# Fitting a Helical Minibinder to Ribonuclease VapC

This site on ribonuclease VapC posed a mixed chemical problem. Acidic side chains lay among small hydrophobic patches and exposed stretches of backbone. Water already satisfies the polar groups on such a surface, so a binder that covers them has to offer something in return.

The target sequence: MPVPVALLDTNVLVASASARDDYHNRAREIVRGIDHGDLPDVMMTNYVVAETLNLTGEKLGPDAANEMLDRLIEGAHFEIDHAPKTDFNAAQPLFRRYLELSFVDSTIATYMEREGIEYLYSFDDDFDALDGVTRLDTPDNPFD

The starting minibinder, 69 residues long: MTKREEDLVRLRRILRKIDEKAQRVRAIVVLGEQGKLSESDLRRFQRQVENLQDTQANLRQLIAELEAQ

Backbone model:
């Protein structure tokens, strides 16, 4: 029986922290749903965490970035995983082929394929070009 | 409270929450060892246990360093 998990993209985390982001309210609803156990547990790769902390620090300052790190580490339904070297290697051809995908986006797709995870919370519709990725941009639980 | 004291309160709180998370993830691994998870899920949650143990060790070390100041 598969465990209901999804991946969480950088833009959801950053939007949840930034009141000026157009997606702020929706991002906060997603994060709150995860925190309350109403949504699946989320996995975040080391690439996503690094990107999130850098962007949060740039936009909101180092205290906000430290608070984000604390939240991701302590959250009962948030899990950080280190993507293996093979994900870095497999992400390279995706990055070269799909010009709209960032390298971090390409590592997300690679991780999802290797781990057999279907769902990604993300506001980036560039993922819609990829087979095997079902993008969720609202606080809906696909396992309900 | 001083900054050091505030950091210790915060880090101790985080460590307690990590301990609780580790217990939950370990319970999932037990289900996998009983054959109730796919091999992929079991390996993933086993990695999570290892990652949480590393985080616990890092937090304990930082707390000890701050306590010694």
């Amino acid at each position: 029986m598969p465990v209901p998990v999804a991946l969480l993209d950088t833009n959801v985390l950053v939007a949840s922290a930034s009141a000026r982001d157009d997606y702020h309210n929706r991002a906060r609803e997603i994060v709150r749903g995860i925190d309350h156990g109403d949504l699946p547990d989320v996995m975040m790769t080391n690439y996503v965490v690094a990107e999130t902390l850098n962007l949060t620090g740039e936009k909101l300052g180092p205290d906000a970035a430290n608070e984000m790190l604390d939240r991701l580490i302590e959250g009962a339904h948030f899990e950080i995983d280190h993507a293996p070297k093979t994900d870095f290697n497999a992400a390279q051809p995706l990055f070269r082929r799909y010009l709209e995908l960032s390298f971090v986006d390409s590592t997300i797709a690679t991780y999802m394929e290797r781990e057999g995870i279907e769902y990604l919370y993300s506001f980036d519709d560039d993922f819609d070009a990829l087979d095997g990725v079902t993008r969720l941009d609202t606080p809906d639980n696909p396992f309900d | 409270m001083t900054k050091r004291e505030e950091d210790l309160v915060r880090l101790r709180r985080i460590l307690r929450k990590i301990d609780e998370k580790a217990q939950r993830v370990r319970a999932i691994v037990v289900l996998g060892e009983q054959g109730k998870l796919s091999e992929s899920d079991l390996r993933r949650f086993q990695r999570q246990v290892e990652n949480l143990q590393d985080t616990q060790a890092n937090l304990r070390q930082l707390i000890a360093e701050l306590e010694a100041q």

The binder faced the site with two helices joined by a loop. Each mutant was made from, and compared with, the working design, meaning the best sequence up to that point. All structures here were predicted by computer, and all outcomes were calculated from their interfaces rather than measured.

## D41R

The binder's D41, in helix 2, hydrogen-bonded to the backbone of target V3. With arginine there, the mutant ranked lower. It could not be placed reliably on the target, so any explanation is tentative, but arginine cannot accept a hydrogen bond as aspartate does.

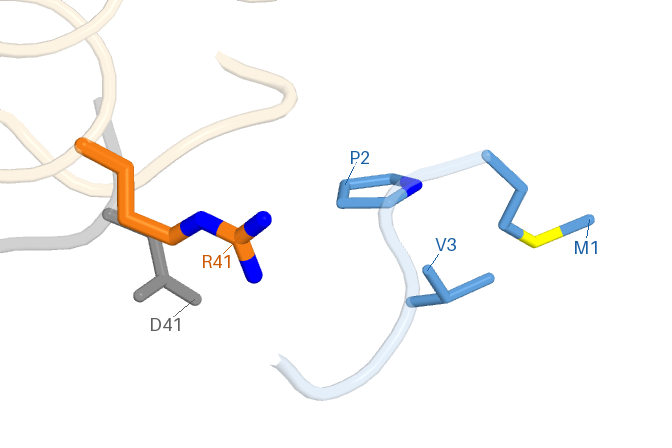
D41R beside target M1, P2 and V3, with the old side chain in gray, the new one in orange and target residues in blue. In every panel, a dashed line is a polar contact in that particular model; the discussion ignores those that don't recur across predictions.

## S38T

In the binder's loop, S38 had no consistent contact with the target. Threonine brought a predicted gain and entered the working design. It grazed target M1 and P2, so its extra methyl group may have added a little packing.

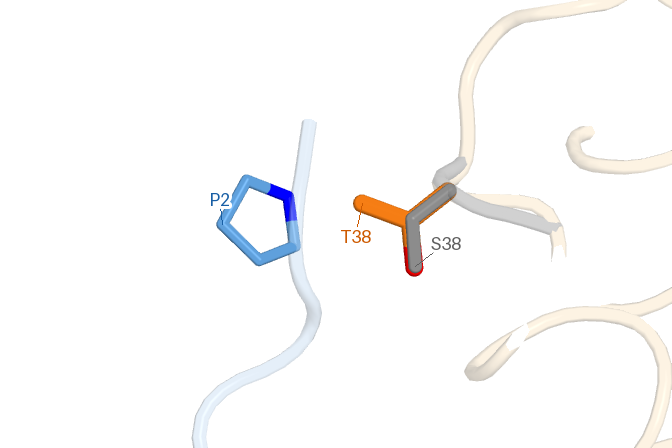
S38T next to target P2.

## R24T + R44I

Binder R24, in helix 1, formed a salt bridge with the target's D41, while R44, in helix 2, lay against target M43 and paired with E115. Replacing both was predicted to be very harmful. No dependable binding pose emerged. Losing the charge pairs was a plausible cause, though neither mutation could be singled out.

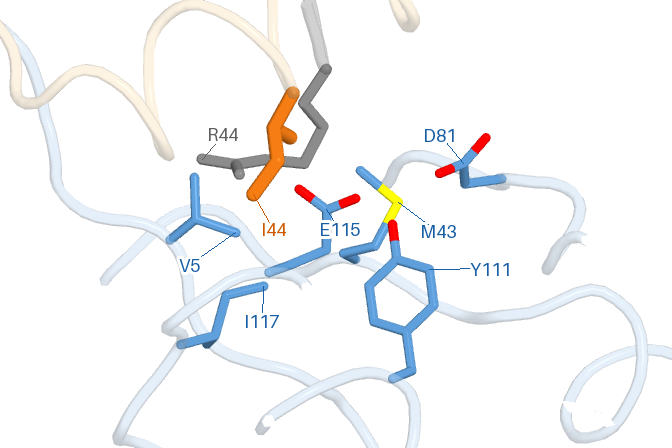
R44I among target V5, M43, D81, Y111, E115 and I117.

## K36W

Loop residue K36 only brushed target M1. The tryptophan mutant ranked below the working design. Its backbone formed a hydrogen bond with the backbone of M1, so the contacts offered no clear reason for the loss.

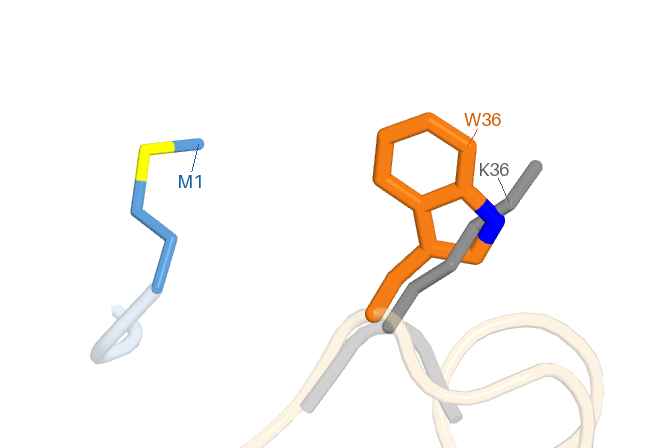
K36W near target M1.

## L52H

From helix 2, L52 just reached target E79. Histidine produced a large predicted gain and was kept. H52 hydrogen-bonded to E79, and elsewhere binder I14 gained packing against target I73. A polar ring probably suited the carboxylate better than leucine, whose side chain has no hydrogen bond to offer.

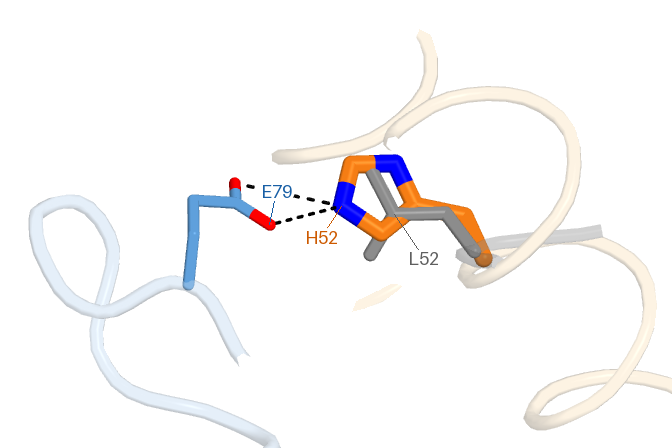
L52H with target E79.

## R24S + L37D

Binder R24 paired with the target's D41 and bonded to the backbone of A76, while L37, in the loop, lightly touched target M1 and V3. This mutant ranked far lower. Neither new residue held a contact, and binder D41 and F45 both lost their hold on target V3. A charge at position 37 may have unsettled that corner, but its effect was not separated from that of R24S.

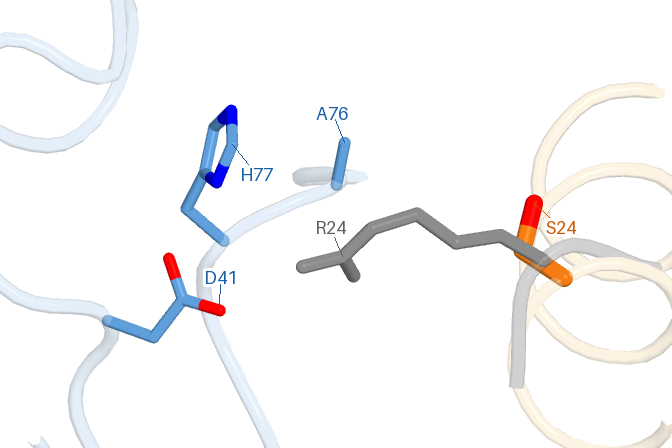
R24S with the target's D41, A76 and H77.

## R13P + D41I

In helix 1, R13 made a salt bridge to target E74. Binder D41 rested against target P2 and V3 and bonded to the V3 backbone. Together, the mutations caused a large predicted loss. P13 had no lasting contact, I41 kept only the packing on P2, and binder I14 came away from target I73. Both the missing polar interactions and proline's tendency to disrupt helices could have contributed.

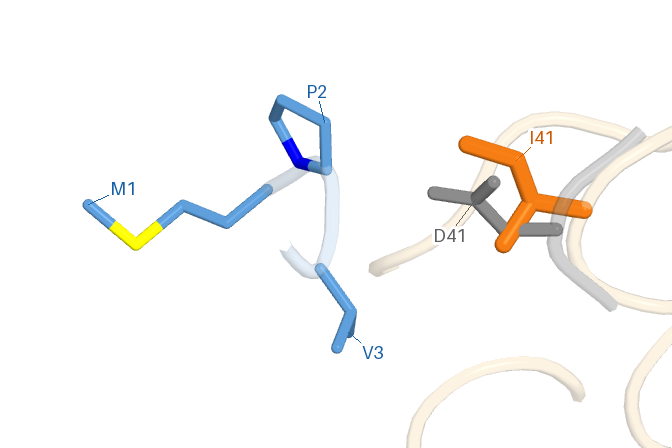
D41I beside target M1, P2 and V3.

## K21L

K21, in helix 1, hydrogen-bonded to the backbone of target I73, G75 and F78 and lay against G75 and A76. Leucine was predicted to be very harmful. It retained only the packing against A76. Where the target's helix gave way to a loop, the lysine's ammonium group probably satisfied exposed carbonyl oxygens, which a hydrocarbon cannot do.

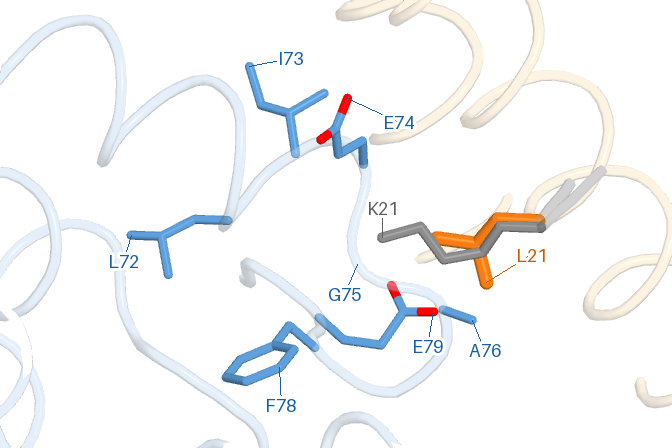
K21L with the target segment around I73, G75, A76 and F78.

## L42Y

Binder L42 sat in helix 2 without any regular target contact. Tyrosine left the ranking essentially unchanged and was not adopted. It found no partner either, suggesting that this position lay outside the interface.

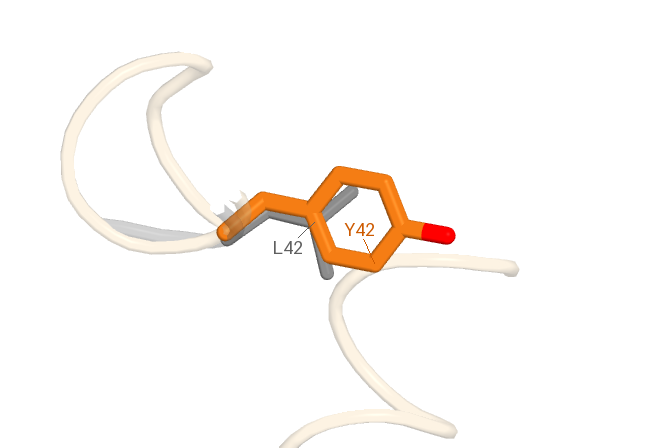
L42Y, with no target residue close enough to draw.

## R24V + T38M

Binder R24 engaged the target's D41 and the A76 backbone, and T38 rested on target P2. The pair of mutations was predicted to be harmless, and the working design stayed as it was. V24 lost the arginine's contacts, while M38 lay against both M1 and P2. Either R24 mattered little, or the methionine made up for its loss.

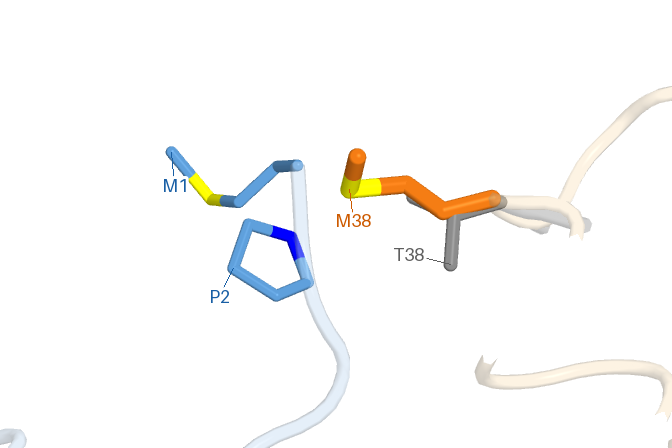
T38M alongside target M1 and P2.

## K21F

Phenylalanine replaced the binder lysine that bonded to the backbone of target I73, G75 and F78. The mutant ranked far lower. The ring packed against E74, G75 and A76 but made no hydrogen bonds, and binder R24 lost its salt bridge to target D41. Surface contact was apparently a poor substitute for lysine's polar tip.

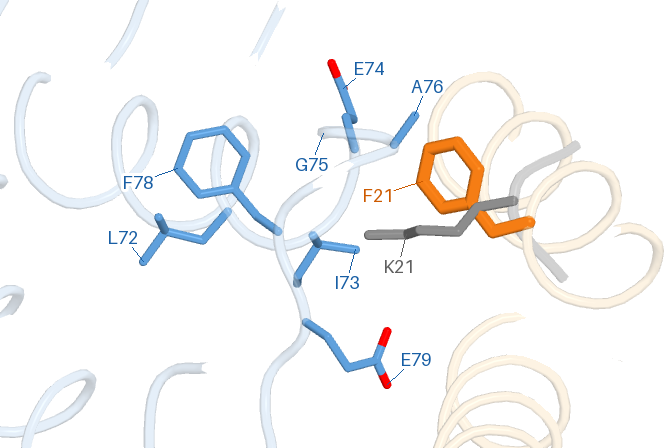
K21F with target E74, G75, A76 and their neighbors.

## K36E

This mutation reversed the charge of K36, the loop residue that skimmed target M1. It brought neither a predicted gain nor a loss, and lysine stayed. E36 had no persistent contact, so charge at this position probably counted for little.

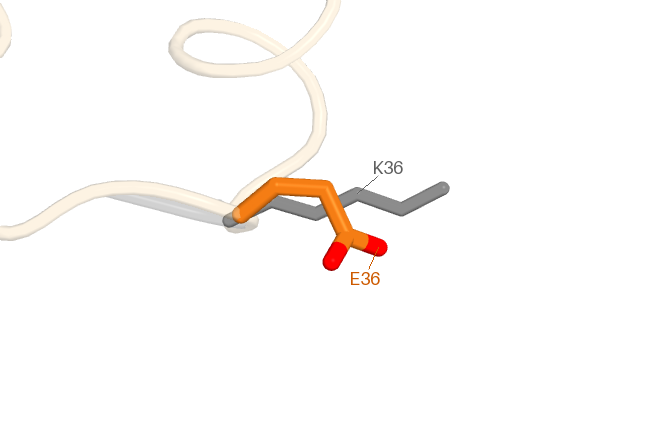
K36E, with no target residue within drawing range.

## K21Y

Tyrosine put a ring and a hydroxyl where binder K21 had bonded to the backbone of target I73, G75 and F78. A large predicted loss followed. Y21 packed against target A76 and E79, hydrogen-bonding to the A76 backbone and to E79. Binder K17 gained a salt bridge with target E74, but R24 lost its links to target D41 and A76. The new bonds seemingly could not replace those given up.

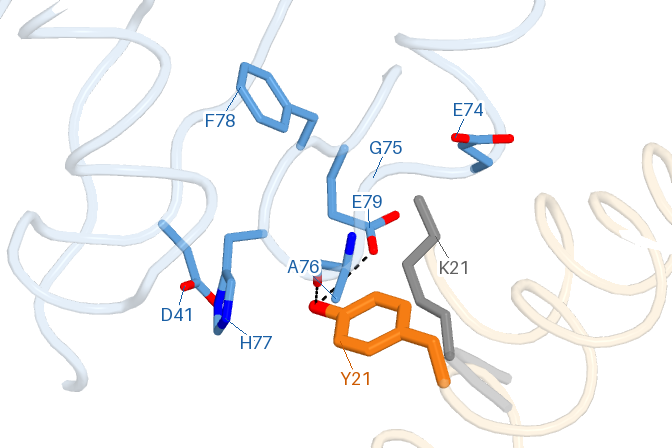
K21Y with target residues including D41, E74, A76 and E79.

## I28M + S40I

I28, in helix 1, had no stable target contact, and S40, in helix 2, scarcely reached target E115. The double mutant ranked higher and became the working design. M28 grazed target V3, and I40 settled against E115. Binder R44 added a bond to the E115 backbone and packing on target I117, although R24 lost its salt bridge. A closer fit around E115 may explain the gain, but neither mutation was tested alone.

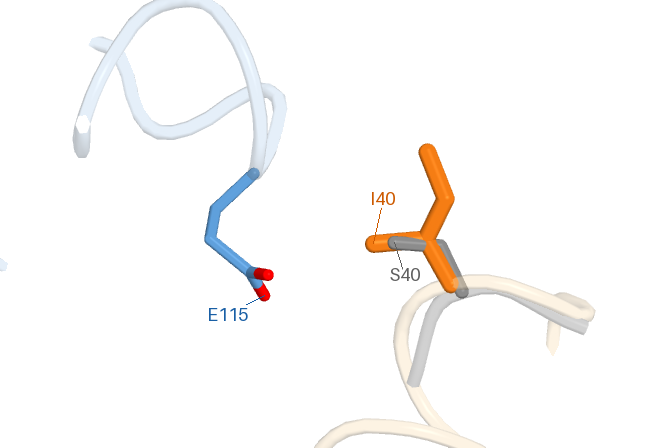
S40I next to target E115.

## Q48M

In helix 2, Q48 leaned on target E79. Methionine ranked about level with it and was not carried forward. M48 touched target M43 as well as E79, and binder R24 regained its salt bridge with target D41. Why these additions brought no benefit was unclear.

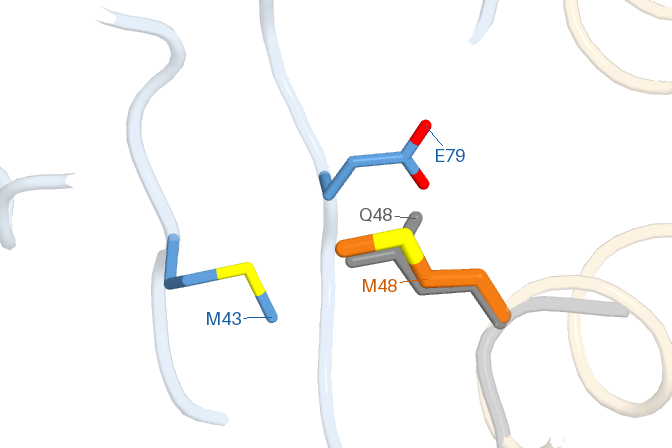
Q48M with target M43 and E79.

## K21V

Binder K21 still bonded to the backbone of target I73, G75 and F78, and now lay against E79 as well as G75 and A76. Valine was predicted to be harmful. It touched only A76, and binder I14 lost its packing on target I73. Like the other replacements here, it probably suffered from failing to reproduce lysine's backbone bonds.

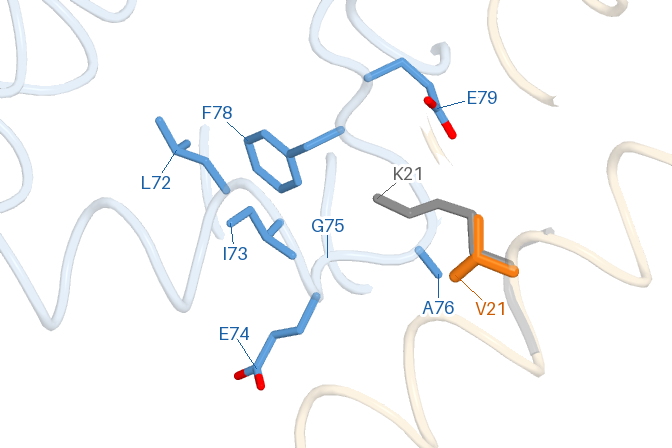
K21V with the target segment around I73, G75, A76 and F78.

## R10L

R10, in helix 1, formed a salt bridge with target D70. Swapping it for leucine gave a predicted loss. L10 made only glancing contact with D70. Binder I14 and K21 lost packing on target I73 and G75, respectively, and binder N51 lost its bond to the backbone of target I80. The salt bridge may therefore have helped seat the whole binder.

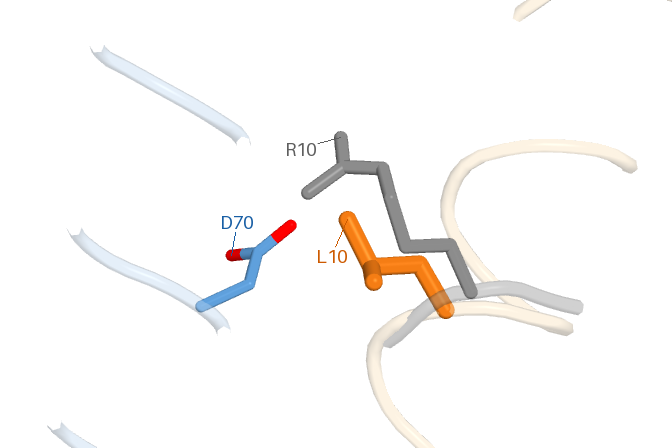
R10L beside target D70.

## The final design

The best design carried I28M + S38T + S40I + L52H. It ranked far higher than the start, and its interface was predicted with confidence.

Its sequence: MTKREEDLVRLRRILRKIDEKAQRVRAMVVLGEQGKLTEIDLRRFQRQVENHQDTQANLRQLIAELEAQ

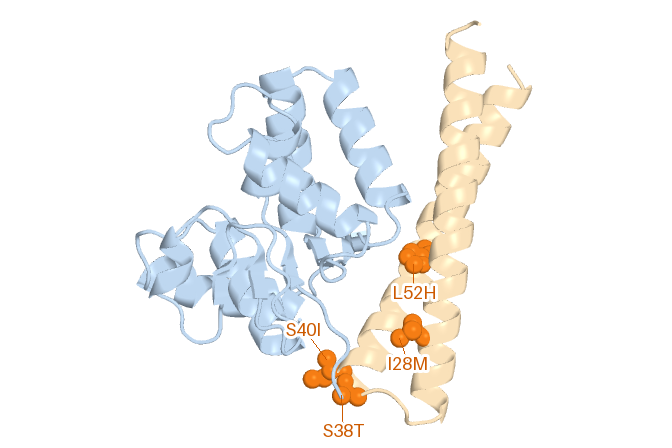
The final complex, with the target in pale blue, the binder in pale orange and side chains that differ from the start as orange spheres.

## What VapC wants from a binder

On helix 1, the predictions favored lysine at position 21, bonding to the backbone of target I73, G75 and F78, and arginine at position 10, paired with target D70. Binder R13 paired with target E74, and the hydrophobic I14 and I18 covered target I73, though none of these was tested alone.

On helix 2, they favored histidine at position 52 as a hydrogen-bond partner for target E79, and aspartate at position 41 for the backbone of target V3. Binder R44 and R47 supplied positive charge near target E115 and D81. At the edges, threonine was preferred to serine at position 38, and M28 with I40 helped as a pair.

The predictions argued against aliphatic or aromatic replacements for K21, leucine at position 10, arginine at 41 and tryptophan at 36. Proline at 13, aspartate at 37 and isoleucine at 41 or 44 were suspect, but appeared only in double mutants. Overall, the modelled interface seemed to reward precisely placed polar partners, with extra packing no guarantee of a higher rank.